# Nanobody substitutions against a bacterial four helix bundle protein

The target is a four helix bundle protein from bacteria, and the sequence used may represent a single domain.

Target sequence: MKESLVYEKSFKFAMRIVNLYKYLCKQKNEYILSKQVLRSGTSIGANVKEALQSQSKKDFLSKINISLKEASEINYWLKLLVATNYIDNNISKDILNECNELNKILTSIVKTTKQNLNKVEN

Starting nanobody (VHH) sequence: QVQLQESGGGLVQPGGSLRLSCAASGFTSDDYEMSWVRQAPGEGREWVSSIFSRGGLIFYAKSVKGRFTIARDNVKNTLYLLMDSLKSDDTAVYYCAKFENTDDTYTDSWGQGTQVTVSS

Here is the predicted structure of the unmutated complex.
Amino acid sequence: MKESLVYEKSFKFAMRIVNLYKYLCKQKNEYILSKQVLRSGTSIGANVKEALQSQSKKDFLSKINISLKEASEINYWLKLLVATNYIDNNISKDILNECNELNKILTSIVKTTKQNLNKVEN
Amino acid sequence: QVQLQESGGGLVQPGGSLRLSCAASGFTSDDYEMSWVRQAPGEGREWVSSIFSRGGLIFYAKSVKGRFTIARDNVKNTLYLLMDSLKSDDTAVYYCAKFENTDDTYTDSWGQGTQVTVSS
Repeated sequence: MKESLVYEKSFKFAMRIVNLYKYLCKQKNEYILSKQVLRSGTSIGANVKEALQSQSKKDFLSKINISLKEASEINYWLKLLVATNYIDNNISKDILNECNELNKILTSIVKTTKQNLNKVEN
Repeated sequence: QVQLQESGGGLVQPGGSLRLSCAASGFTSDDYEMSWVRQAPGEGREWVSSIFSRGGLIFYAKSVKGRFTIARDNVKNTLYLLMDSLKSDDTAVYYCAKFENTDDTYTDSWGQGTQVTVSS
């Protein structure tokens, strides 16, 4: 049994976020926004993993929605760090692209799961 | 549009195995969820298992986890349900369903169902 693609992508993203956190702490002496980045950026994959343990489609949808919210939140934090000159666009470019890819995958899963719930629950 | 045809149902003893197939035809988006859904006499539809086209997610209802395996053959465009350790509670009509989302347009397609009967 292989790991899901979205879990693998979210774990890779979390690794990039941990490295960004270390950079902000070590090179920029930034400890407040970097903690928000770490929490939200690593929570995407954590909630995907939790969703895989769901025993109902409602619980699955709830966990995937949390992952989607965290993906939107980390997008905000990354743009804020660029706007305040803690990181430049070159540093954030690949991280933002990975975040957008996760957002697209998670949005797709949410939409089809909602459609399924409308047709199969009694 | 998408047409779904189930096969592989039948009568089996408790503890037995069956493999259900769902042949899909017609062109579809690459953004979908396929599911097995069953309905026992006098009961509502019970979701059994799903596989997503994106993200590779597979998951199972609690009642079948560890006993049933969902799989998809992308070349043959066929969905499978391998059912092991069958119980009388698994007796139902099993439907294959496909849920597609294309630019916020929702469609669902259903097969005719195949009967699975587990009795001693």

The site comprises three stretches of the target: S4 to V6, A51 to F60, and the last helix and tail from I105 onward. Residues are numbered sequentially along each chain, without an antibody numbering scheme. All structures and binding changes here are computational predictions, not experimental observations.

In the starting design, the binder's CDR2 lies against the hydrophobic target residues V6, L52, F60 and I109, while CDR1 and CDR3 meet the last helix.

## Round 1: Y106F

Y106F, in CDR3, leaves the modelled interface about as good as before. Either ring rests against target K111 and Q115, which suggests that the tyrosine hydroxyl adds little at this stage. The substitution is not kept.

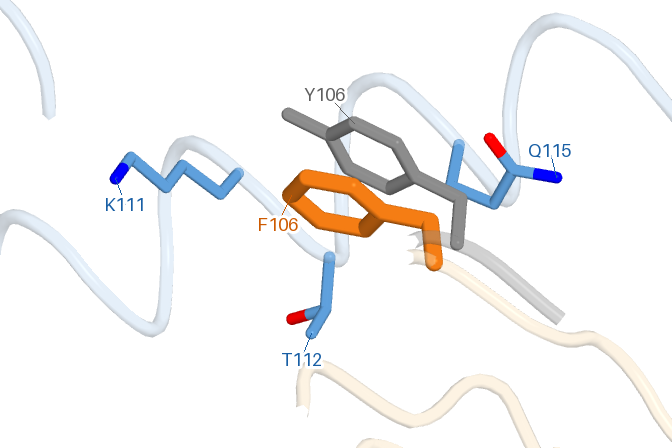
Y106F near target K111, T112 and Q115, with the old side chain gray, the new one orange and target residues blue. Only one of the repeated predictions is pictured each time, with dashes for its possible hydrogen bonds; the discussion ignores those that don't recur across predictions.

## Round 2: F59H/E100N

The F59H/E100N variant is expected to be a weaker binder than the starting design. Binder F59, in CDR2, lies against target K57 and F60, whereas E100 in CDR3 only grazes target Q115. The variant cannot be placed reliably. A polar histidine may suit target F60 poorly, but the two substitutions cannot be judged separately.

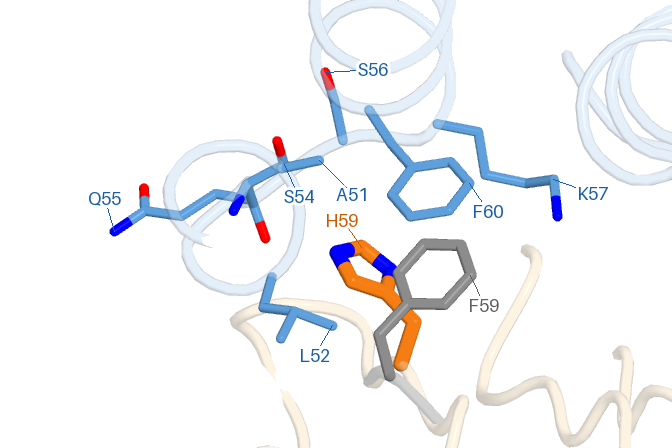
F59H overlaid on the earlier design's pose, near target Q55, K57 and F60.

## Round 3: S50L/T107F

With S50L/T107F, the modelled interface deteriorates. Originally, binder S50 in CDR2 hydrogen-bonds to target K57, and the backbone of T107 in CDR3 bonds to target Q115. Leucine lacks the hydroxyl for the first bond, a plausible cost, though the new contacts are uncertain and the bulky phenylalanine could also matter.

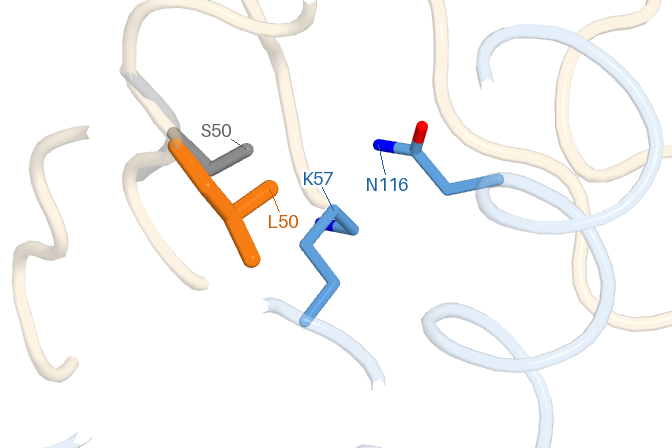
S50L overlaid on the earlier pose, with target K57 and N116.

## Round 4: F52L/Y106N

F52L/Y106N is expected to give a weaker binder. It removes two aromatic rings: CDR2's F52, which contacts target F60 and I109, and CDR3's Y106, which contacts target K111 and Q115. The smaller replacements probably cover less of those surfaces, although no dependable pose confirms this.

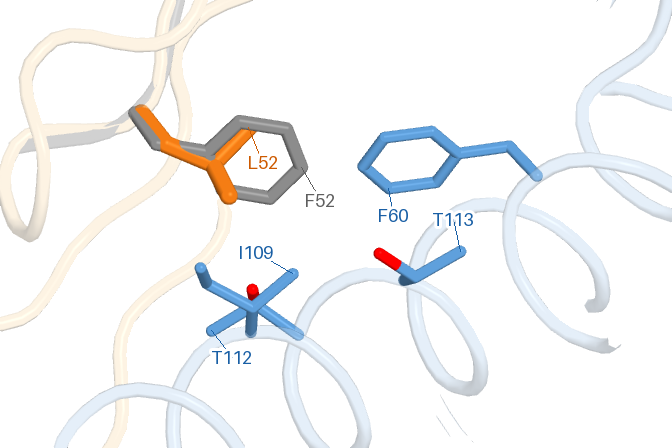
F52L overlaid on the earlier pose, beside target F60, I109, T112 and T113.

## Round 5: N101D/D108Q

The CDR3 pair N101D/D108Q makes the modelled interface deteriorate. In the starting design, binder N101 has no consistent partner, but D108 forms a salt bridge with target K119. Neutral glutamine cannot preserve that charge pairing. This is a likely explanation, but the variant's placement is unresolved and N101D may contribute.

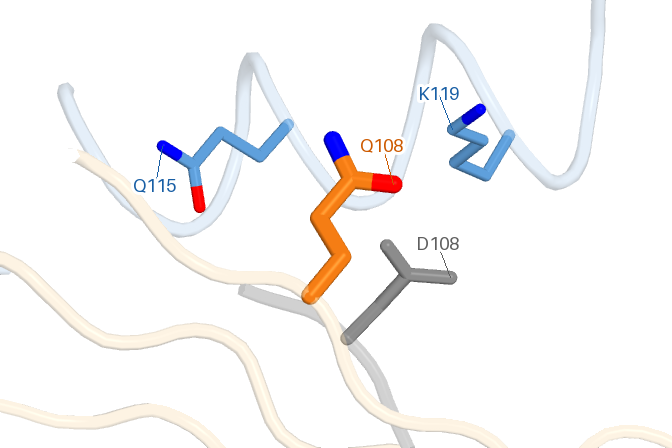
D108Q with target Q115 and K119.

## Round 6: L57I/N101V

Predicted binding is essentially unchanged by L57I/N101V, so the starting design stays. Binder L57, in CDR2, touches target S4, V6, L52, F60 and I109. Isoleucine retains its size and hydrophobicity, and binder N101 has no stable contact to lose. That may explain the tolerance, though where the new side chains sit is unclear.

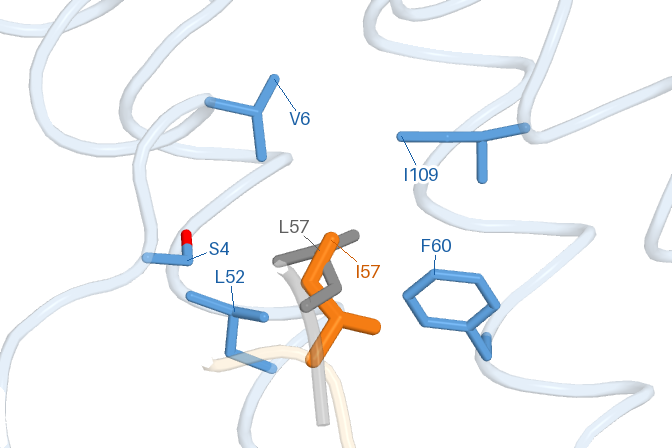
L57I among target S4, V6, L52, F60 and I109.

## Round 7: Y32L/F99P

After Y32L/F99P, the nanobody is expected to be a weaker binder. Its Y32, in CDR1, makes no lasting target contact, while F99 in CDR3 spans target Q115, N116 and K119. Proline removes that broad ring and constrains the backbone. Either effect could be costly, as could Y32L, and the pose is too uncertain to distinguish them.

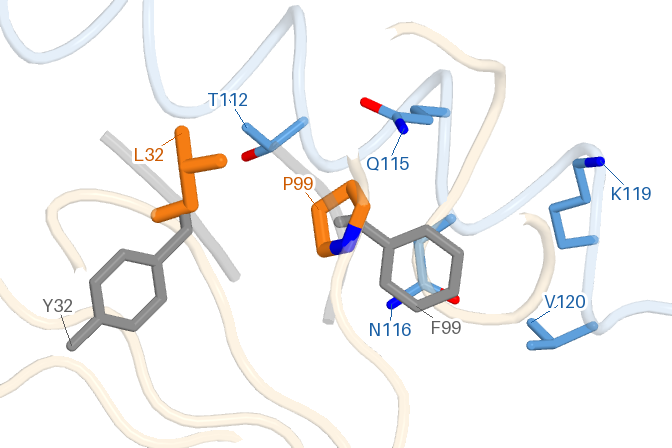
F99P and Y32L overlaid on the earlier pose, with target Q115, N116 and K119.

## Round 8: F99M/Y106K

The modelled interface deteriorates under F99M/Y106K. Two CDR3 rings that lie along the target's last helix give way to flexible chains, whose contacts cannot be assigned. Lost aromatic packing may be responsible, and the lysine also puts a positive charge at a position that adjoins target K111.

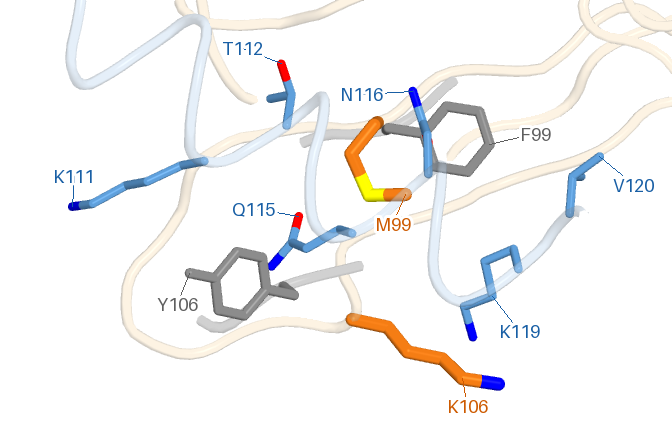
F99M and Y106K with target K111, Q115, N116 and K119.

## Round 9: G55I/T107S

A weaker binder is expected from G55I/T107S. Both original residues hydrogen-bond through their backbones, CDR2's G55 to the backbone of target L5 and V6, and CDR3's T107 to target Q115. Glycine may allow a close approach or loop shape that branched isoleucine resists. However, the new arrangement is uncertain, and T107S is not tested alone.

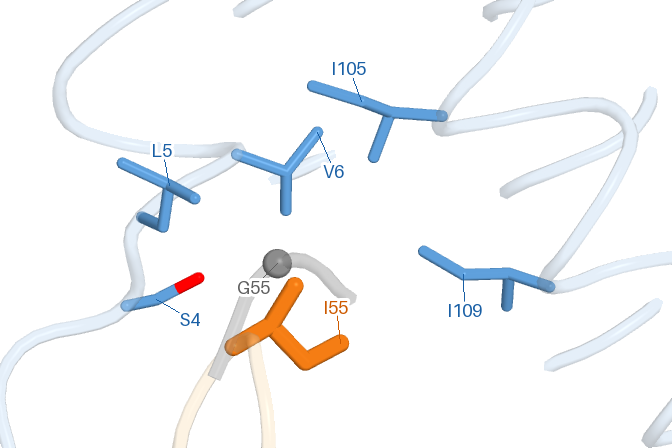
G55I near target S4, L5, V6, I105 and I109.

## Round 10: S50R/T107S

S50R/T107S causes the modelled interface to deteriorate. The small binder serine that bonds to target K57 becomes a long, positive arginine, and no reliable pose emerges. Together with round 3, this suggests that position 50 favors a small polar residue, although both variants also alter binder T107.

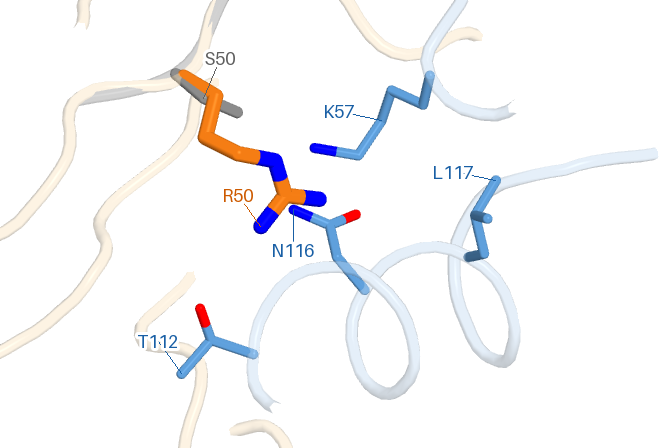
S50R overlaid on the earlier pose, near target K57, T112, N116 and L117.

## Round 11: F52L

F52L alone is expected to produce a weaker binder, so it is unfavorable even without the Y106N of round 4. The leucine's contacts are undetermined, but hydrophobicity by itself seems insufficient beside target F60 and I109, where a ring offers more reach and a flat face. The starting sequence remains the best design so far.

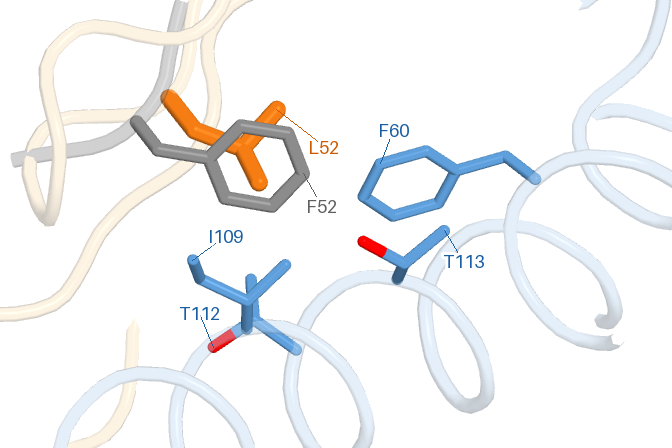
F52L with target F60, I109, T112 and T113.

## Round 12: F52Y/L57V

With F52Y/L57V, both in CDR2, the modelled interface improves. Binder Y52 keeps the ring against target F60 and I109 and adds hydrogen bonds to target K57 and T113. The shorter binder V57 retains target L52 and F60 but loses S4, V6 and I109.

The tyrosine hydroxyl is the more obvious source of the gain, since it finds polar partners at the edge of a hydrophobic patch, but neither substitution is isolated. Both are carried forward.

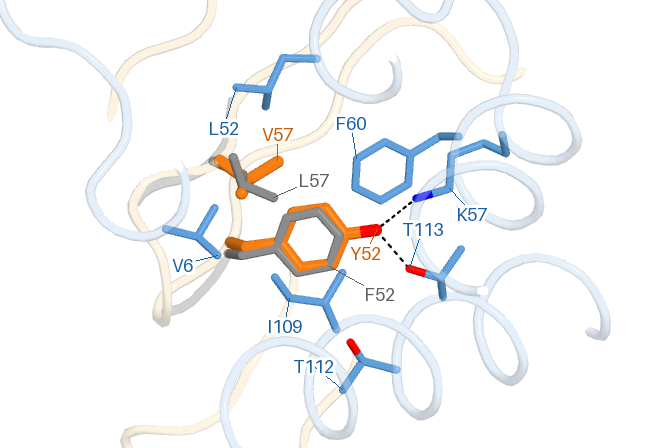
F52Y and L57V with target L52, K57, F60, I109 and T113.

## Round 13: R54L

Adding R54L is expected to make a much stronger binder than the best design so far. This CDR2 position is peripheral: arginine only brushes target S108 and I109, and leucine makes similarly faint contact with those and I105. Elsewhere, binder E33 gains packing and a hydrogen bond with target T112, plus a bond to the backbone of target T113, while binder Y106 loses contact with target K111.

Leucine may suit the nearby isoleucines better than a charged group does, letting the nanobody settle differently, but its light contacts alone do not explain so large a gain. R54L is kept.

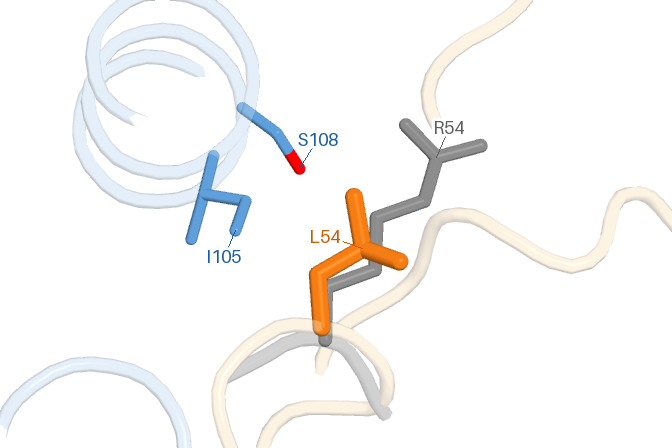
R54L beside target I105 and S108.

## Round 14: M34E/F59V

The M34E/F59V pair improves the modelled interface over that of round 13. Binder position 34, in CDR1, has no consistent target contact as either methionine or glutamate. At binder position 59, valine still meets target F60 but no longer reaches K57.

The contacts do not explain the improvement, and either substitution could be responsible. Position 59 evidently does not require a ring, and the histidine variant of round 2 hints that nonpolar character matters more. Both substitutions join the best design so far.

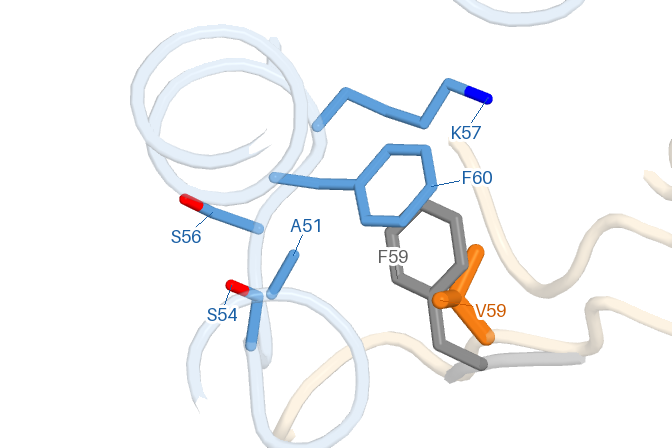
F59V near target S56, K57 and F60.

## Round 15: Y52L/G56D

With Y52L/G56D in CDR2, the modelled interface deteriorates sharply. Binder L52 keeps contact with target I109 but loses F60 and the hydrogen bonds to K57 and T113. Binder D56 rests against target L5, where glycine only skimmed S4 and L5. Binder E33 also loses its contacts with target T112 and T113.

New hydrogen bonds from framework R45 and W47 to target K119, V120 and N122 apparently do not compensate. The result agrees with the earlier leucine variants at position 52, although an acidic residue beside target L5 may add to the cost. Neither substitution is kept.

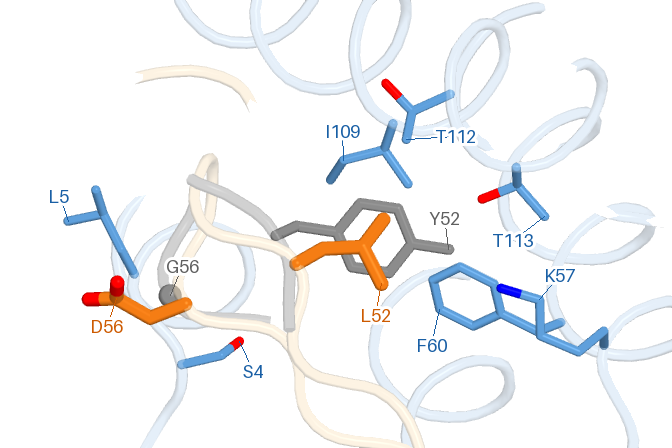
Y52L and G56D with target L5, K57, F60, I109 and T113.

## Final design: M34E/F52Y/R54L/L57V/F59V

The overall best design comes from round 14. It is expected to be a much stronger binder than the start, and its interface is predicted with confidence.

Final sequence: QVQLQESGGGLVQPGGSLRLSCAASGFTSDDYEESWVRQAPGEGREWVSSIYSLGGVIVYAKSVKGRFTIARDNVKNTLYLLMDSLKSDDTAVYYCAKFENTDDTYTDSWGQGTQVTVSS

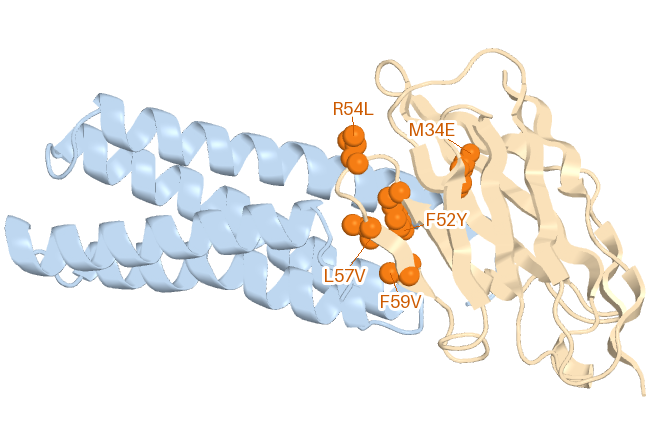
The whole final complex, with the target pale blue, the binder pale orange and side chains that differ from the start as orange spheres.

## What this target wants from a binder

The predictions favor a CDR2 that covers target F60 and I109 while bonding to their polar neighbors. The clearest preference is for an aromatic residue at binder position 52, with tyrosine also reaching target K57 and T113. Leucine is strongly favored over arginine at binder position 54, and compact hydrophobic valines are accommodated at 57 and 59.

Around this patch, the modelled interface relies on binder E33 and D108 pairing with target K57 and K119, a small polar S50, backbone bonds from G55, and rings at binder positions 99 and 106. Support for these is less direct, since E33 is never varied and the unfavorable substitutions at the others come in pairs.

The predictions argue against leucine at binder position 52 and, more tentatively, against bulk at 50 or 55, histidine at 59, loss of the CDR3 rings at 99 and 106, and neutralizing D108.